The starting design was an 87-residue minibinder directed at a bacterial PqqD family protein.

Target sequence: MLMLSSTVSIKHEEENYMLFDNSNGNIYKINEVSHKILSLCDGENSNENIILSLTNEFDVAKADVKKDFNDLIKILLNKQYIYDNDN

Starting binder sequence: MSRRRRRYRGEQFENSLIPAEKLKLSPEILEKIRKLVEEVKSLDEEDLPPSERIKILKVKDEDGEEWLIFVQKINGKIKVLGMEPAQ

In silico complex, binder last:
Amino acid sequence: MLMLSSTVSIKHEEENYMLFDNSNGNIYKINEVSHKILSLCDGENSNENIILSLTNEFDVAKADVKKDFNDLIKILLNKQYIYDNDN
Amino acid sequence: MSRRRRRYRGEQFENSLIPAEKLKLSPEILEKIRKLVEEVKSLDEEDLPPSERIKILKVKDEDGEEWLIFVQKINGKIKVLGMEPAQ
């Protein structure tokens, strides 16, 4: 199951959502969807559970959410901002 | 029922910050930023996580565009960056 790396933090202020890379000071602009995904990367949610949570909160087809989710986690895994603790 | 649909624009993950010195900021805003820089300089890096050493200020540039200004200390250096807020 996916885990947020200890080197990054997520934060929001009003409608602004951000990811902080605490190792180098980089700041990334993210949106509510990405912030929700990252908030559920706690080692206790399966990918399917995260996708279902998104379909409950947003008026969107499951197939579209699944694609967007997979695209995002690919980027985050490559940057090592998340990792899979099932390995 | 609701006139506003819950917005789903897919995931977003962008590194689009620019140095605050490239923004056209009034002298009043620059003084506010200077005061924040002094506050951040006084922070004890050893006792706080990097994400807690960041101060955020919402400002308008001389063209009326809104910005989030981030003042942070990383590796002993002060970084002052701007990011456009979500609409």

All structures and effects on binding described here came from computation, not from experiment.

The binder's first strand ran alongside a target strand, with a backbone hydrogen bond from binder Glu14 to target Lys29. Binder Phe13 sat in a largely hydrophobic pocket formed by target Leu19, Tyr28, Ile30, Leu72, Ile75, Leu76, Lys79 and Tyr81. On one side, the binder's N-terminal loop placed Tyr8 against target Val33, Phe58, Val60 and Val65, while its Arg5 and Arg6 formed salt bridges with target Asp59 and Glu32. On the other, binder Phe70 covered target Met18, Phe20 and Ile27. Each variant was made from the parent, the best design up to that point.

## Variant 1

With E11F, F13L, K60N and A86D, the design ranked far worse. No reliable pose emerged, so the new contacts were unknown. A smaller leucine may have underfilled the pocket occupied by binder Phe13, although any of the replacements could have contributed.

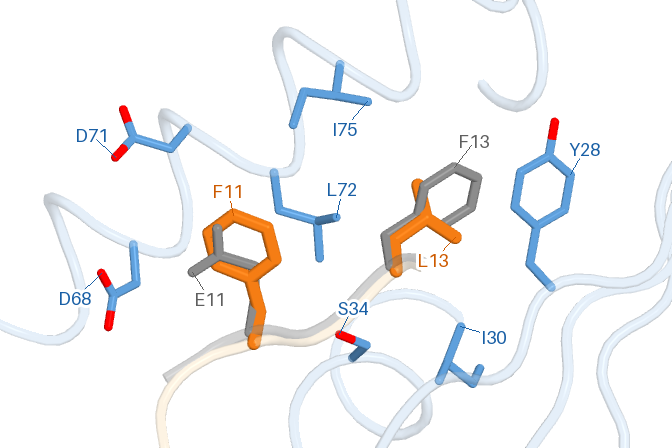
Close-up of F13L and E11F near target Tyr28, Ile30, Asp68 and Leu72, with old side chains in gray, new ones in orange and target residues in blue. The close-ups each come from a single predicted structure, whose polar contacts are dashed; the discussion ignores those that don't recur across predictions.

## Variant 2

E14M and N15L made the modelled interaction far weaker and left its geometry uncertain. Both altered the binder's first strand, where Glu14 had bonded to target Lys29 and Asn15 had touched target Tyr28. Methionine can make the same backbone bond, so the old contacts offered no clear explanation.

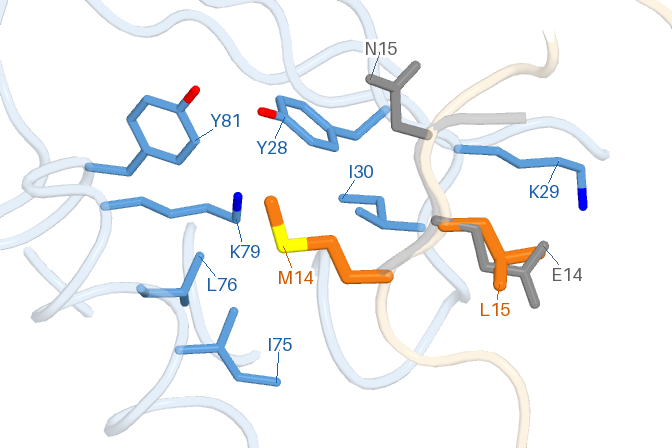
E14M and N15L are shown with target Tyr28, Lys29 and Ile30.

## Variant 3

The combination of R5H, L17Y, K58R and F70Y ranked far worse, and the binder could not be placed with confidence. Histidine, being shorter and mostly uncharged, would be a poor substitute in the salt bridge from binder Arg5 to target Asp59. However, binder Leu17 and Phe70, both against target Ile27, changed too.

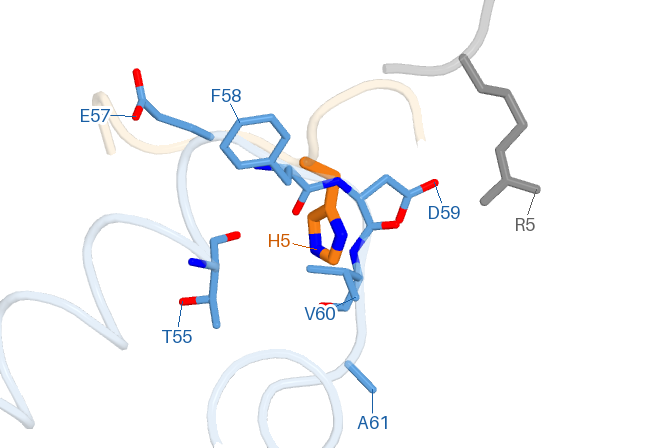
R5H is shown near target Glu57, Phe58 and Asp59, with the variant laid onto the parent's pose.

## Variant 4

After N15V and K79L, the modelled interaction was much weaker, with no dependable pose. Binder Asn15 had rested on target Tyr28, and binder Lys79 had grazed the target loop from Asn24 to Asn26. Both became hydrophobic, perhaps a poor match for partly exposed sites.

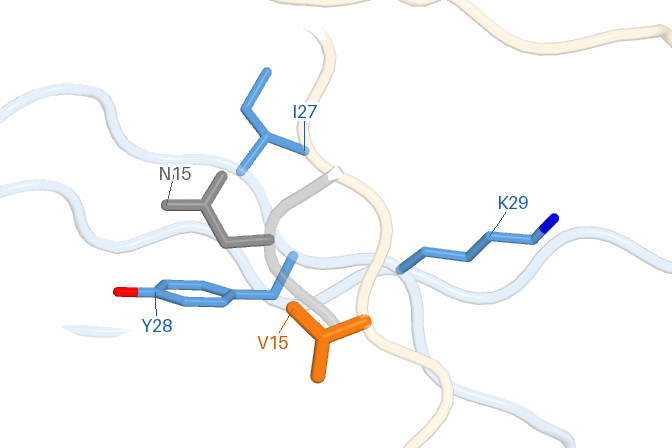
N15V is shown near target Ile27, Tyr28 and Lys29, with the variant superposed on the parent's pose.

## Variant 5

E14W together with M83H ranked far worse and yielded no trustworthy arrangement. Binder Glu14 and Met83 had both met target Lys29, and Met83 had also touched target Met18. The bulky indole or the more polar histidine may have disturbed this area.

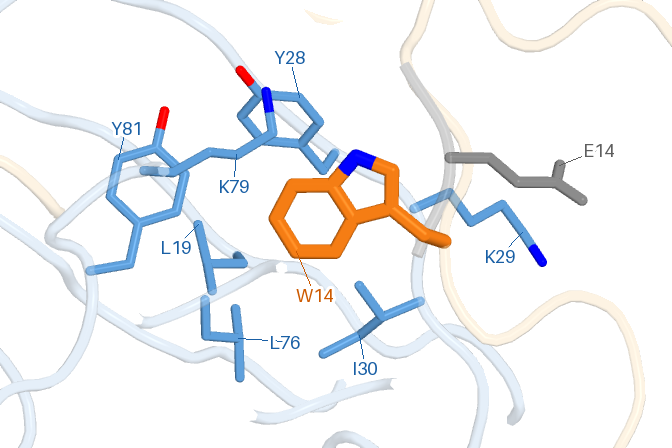
E14W is shown with target Tyr28, Lys29 and Ile30.

## Variant 6

E11P, S16V, L17D and V80I made the modelled interaction far stronger, and this variant became the parent. Binder Glu11 had lain near the like charges of target Asp68 and Asp71. Proline removed that charge and nestled against target Val33, Ser34, Ile37, Asp68 and Leu72.

Unlike the serine, binder Val16 engaged target Ile27, Tyr28 and Lys29, and its backbone hydrogen bond to Ile27 extended the strand pairing. Binder Asp17 gave up the leucine's contact with target Ile27, and position 80 stayed off the interface. Relieved repulsion and longer pairing were plausible causes, though neither was isolated.

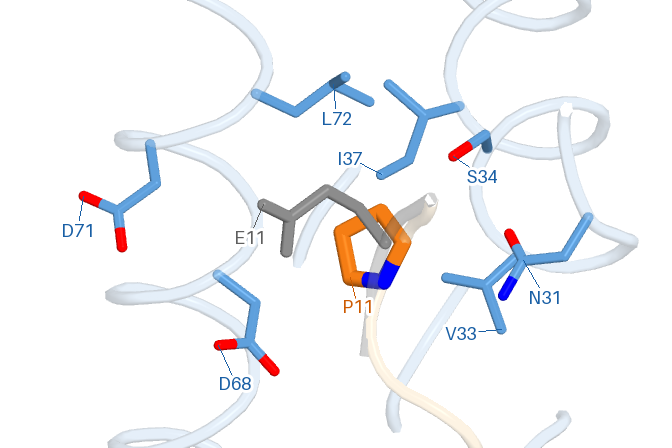
E11P is shown among target Val33, Ser34, Ile37, Asp68, Asp71 and Leu72.

## Variant 7

P49A and L81R weakened the modelled interaction. Binder Ala49 lost the proline's contact with target Asn22, while Arg81 still met target Ile27 but brought a charge to that hydrophobic side chain. Hydrogen bonds from binder Gln72 and Lys79 to target Gly25 and Asn26 also disappeared, suggesting that this flank had loosened.

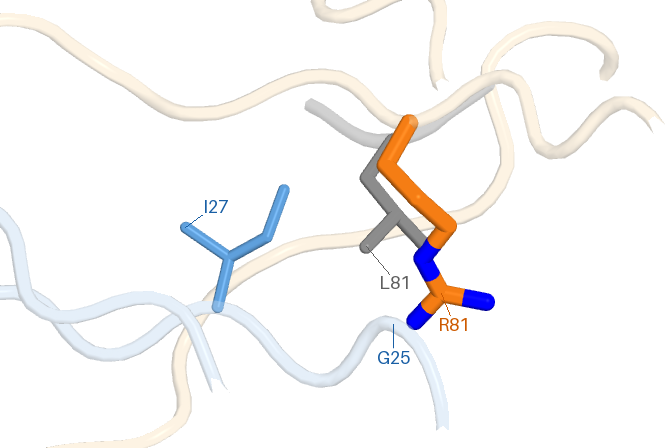
L81R is shown beside target Gly25 and Ile27.

## Variant 8

Carrying R3L and N15K, the design ranked better and took over as parent. Binder Arg3 had only brushed target Asn56, and Leu3 made no lasting contact. Binder Lys15 lay against target Tyr28, as the asparagine had. Lysine can cover a ring while keeping its charge in water, but the contacts changed too little to explain the gain.

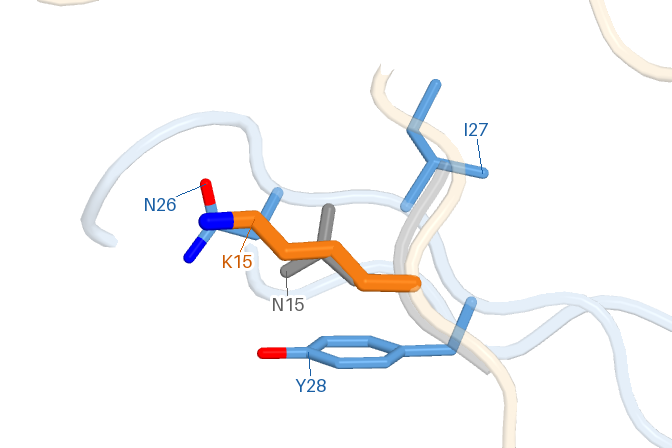
N15K is shown with target Asn26, Ile27 and Tyr28.

## Variant 9

The pair K73F and N75K ranked far worse. Neither new residue held a contact with the target, and only the old Asn75 had come near it, at target Ser23. The effect was probably indirect: neighbouring binder Gln72 and Ile74 lost interactions with target Gly25, and binder Pro50 left target Asn22.

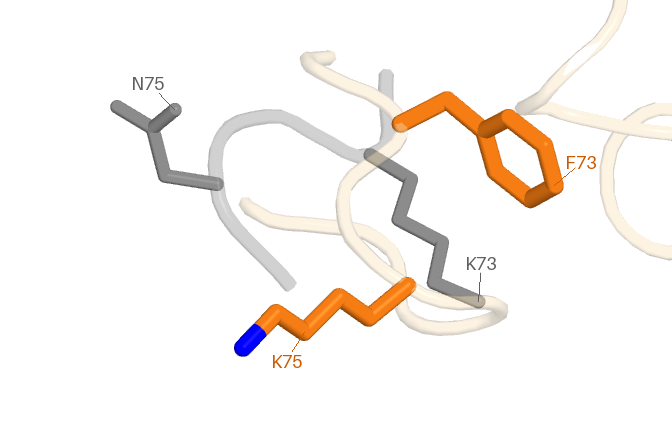
N75K and K73F are shown with the old binder laid onto the new pose, and no target residue is close enough to be drawn.

## Variant 10

With E14R and P50G, the modelled interaction became much weaker. Binder Arg14 kept the backbone bond to target Lys29, but Gly50 lost the proline's contact with target Asn22. Binder contacts with target Gly25 and Met18 also lapsed. Either a more flexible loop or the charge reversal could have been responsible.

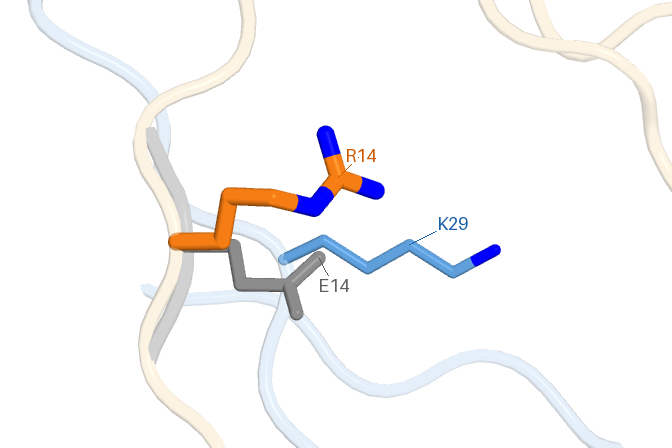
E14R is shown next to target Lys29.

## Variant 11

Y8F and E14R ranked far worse than the parent. Binder Phe8 retained the tyrosine's hydrophobic contacts but, lacking a hydroxyl, could not hydrogen-bond to target Asp68. Binder Arg14 again preserved the backbone pairing. Contacts with target Asn22 and Gly25 were lost, and a new salt bridge from binder Lys55 to target Glu13 evidently did not compensate.

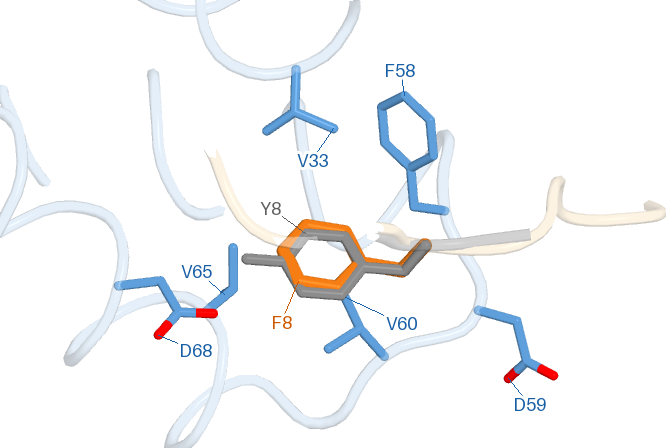
Y8F is shown among target Val33, Phe58, Val60, Val65 and Asp68.

## Variant 12

F13M, E14L, S51W and P85K greatly weakened the modelled interaction. Binder Met13 no longer reached target Leu19, Leu72, Ile75 or Tyr81, suggesting that the pocket needed a broad ring. Binder Leu14 kept its backbone bond to target Lys29, whereas Lys85 lost the one made by the proline. Binder Trp51 settled against target Ser9, Phe20 and Asn22, but any benefit was outweighed.

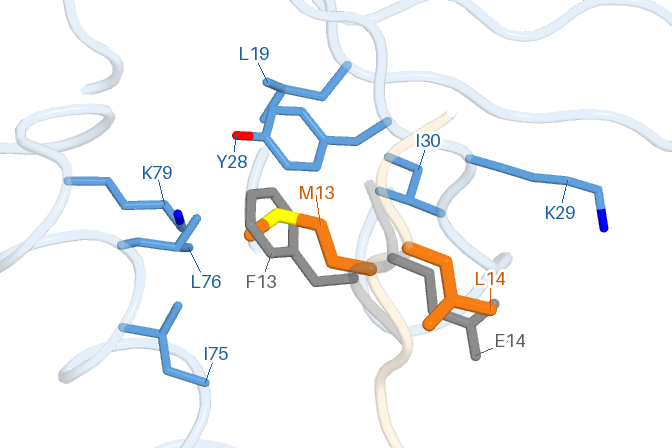
F13M and E14L are shown with target Leu19, Tyr28, Lys29, Ile30 and Leu76.

## Variant 13

A variant bearing R5Q, E14A, I54A and E84K ranked far worse. Binder Gln5 still hydrogen-bonded to the backbone of target Thr55 but lacked the salt bridge to target Asp59. Binder Lys84 lost the backbone bond to target Lys29, possibly through charge repulsion. The two alanines kept their predecessors' partners, target Lys29 and Phe20.

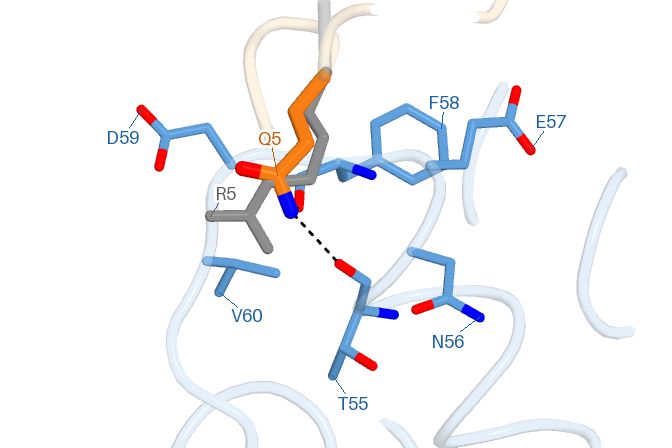
R5Q is shown along target Thr55, Glu57, Phe58 and Asp59.

## Variant 14

R5F with K15L gave a far weaker modelled interaction. Binder Phe5 touched target Phe58 and Asp59 but made neither the arginine's salt bridge nor its hydrogen bond to target Thr55, consistent with this acidic stretch preferring a cation. Binder Leu15 stayed on target Tyr28 and also met Asn26, while other binder contacts with target Asn22 and Gly25 fell away.

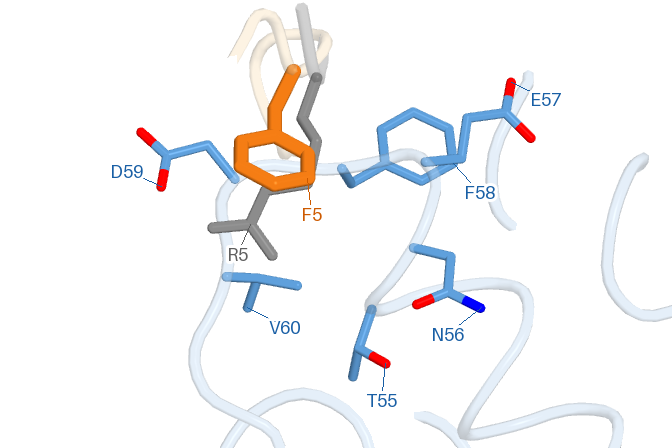
R5F is shown near target Thr55, Phe58 and Asp59.

## Variant 15

When P11F was combined with F70Y, the design ranked far worse. Binder Phe11 left the proline's place by target Val33 and Ser34 and reached toward Asp71 and Ile75, perhaps because it was too large for that niche. Binder Tyr70 kept target Met18 and Ile27 but lost Phe20.

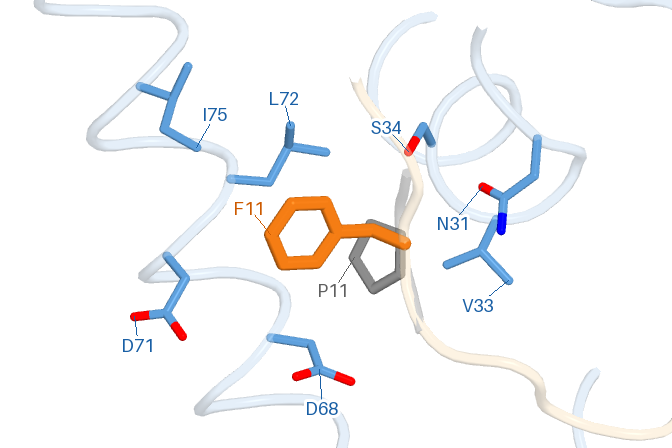
P11F is shown with target Val33, Ser34, Asp68, Asp71, Leu72 and Ile75.

## Variant 16

F70L and Q72Y strengthened the modelled interaction, and both were carried forward in a new parent. Binder Leu70 stayed on target Met18 and Ile27 but relinquished Phe20. Binder Tyr72 kept the glutamine's hydrogen bond to the backbone of target Gly25 and added contacts with target Phe20 and Ile27. Binder Pro50 also reached Phe20. The replacements seemed complementary, with the smaller leucine leaving room for a ring that covered the patch lost in variant 15.

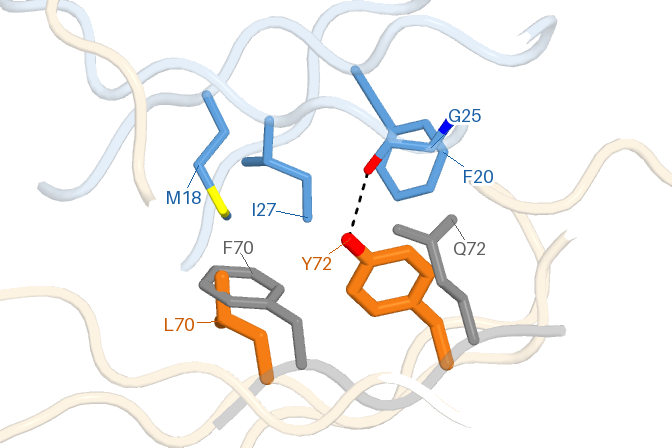
Q72Y and F70L are shown against target Met18, Phe20, Gly25 and Ile27.

## Variant 17

Q12R and K15E left the modelled interaction about unchanged, and the parent was retained. Binder Arg12 made the same hydrogen bonds to target Asn31 and Ser34, which depended on its backbone. Binder Glu15 lost target Asn26 but remained on Tyr28, suggesting that position 15 did not require a positive charge.

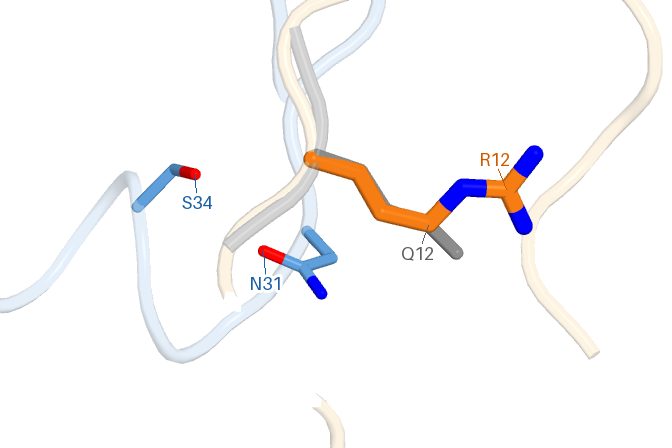
Q12R is shown beside target Asn31 and Ser34.

## Variant 18

Q12R paired with A86K ranked about level with the parent and was not adopted. Binder Lys86 kept its backbone bond to target Asn16 and added a salt bridge to target Glu32. This may have been offset by binder Arg12 approaching the like charge of target Lys29, and by the loss of the bond from binder Pro85 to that lysine.

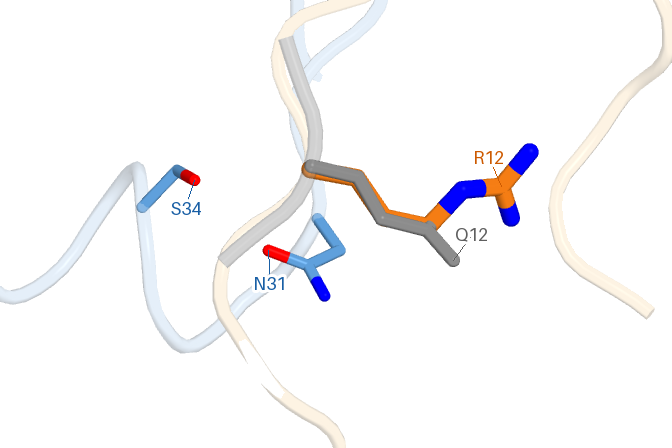
Q12R is shown with target Asn31 and Ser34.

## The resulting design

Variant 16 was the best design overall, ranking far better than the start with a confidently predicted interface. It carried R3L, E11P, N15K, S16V, L17D, F70L, Q72Y and V80I.

Final binder sequence: MSLRRRRYRGPQFEKVDIPAEKLKLSPEILEKIRKLVEEVKSLDEEDLPPSERIKILKVKDEDGEEWLILVYKINGKIKILGMEPAQ

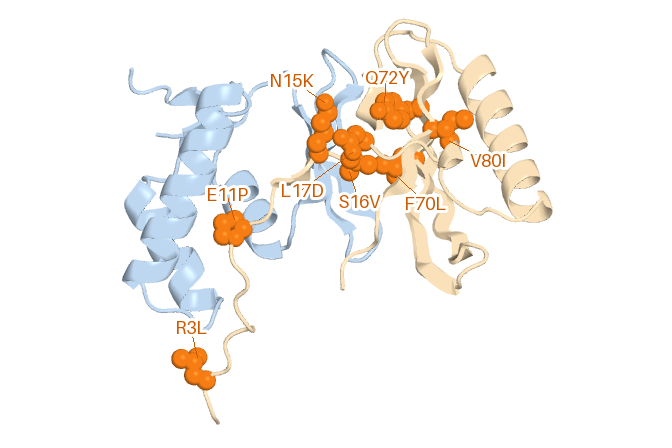
The whole final complex is shown with the target in pale blue, the binder in pale orange and side chains that differ from the start as orange spheres.

## What the target favored

Because replacements always came in groups, the preferences at individual positions remained inferences. The predictions favored a binder strand paired with target Ile27 and Lys29 through Val16 and Glu14, with Phe13 filling the adjacent pocket. Every variant that replaced Glu14 ranked far worse, even when the backbone bond survived.

In the binder's N-terminal loop, they favored compact, uncharged Pro11 near target Asp68, Tyr8 combining hydrophobic contact with a hydrogen bond to that aspartate, and Arg5 and Arg6 facing the acidic surface. On the other flank, they favored Leu70 and Tyr72 over target Met18, Phe20 and Ile27, with Pro49 and Pro50 against target Asn22. Binder positions 12 and 15 tolerated long polar or charged side chains.

The predictions argued against a non-aromatic residue at binder position 13, an acid or a large ring at 11, leucine or valine at 15, and loss of the arginine at 5. Many poorly ranked variants also lost contact with the target loop from Asn22 to Gly25, so the models appeared to favor keeping both flanks seated.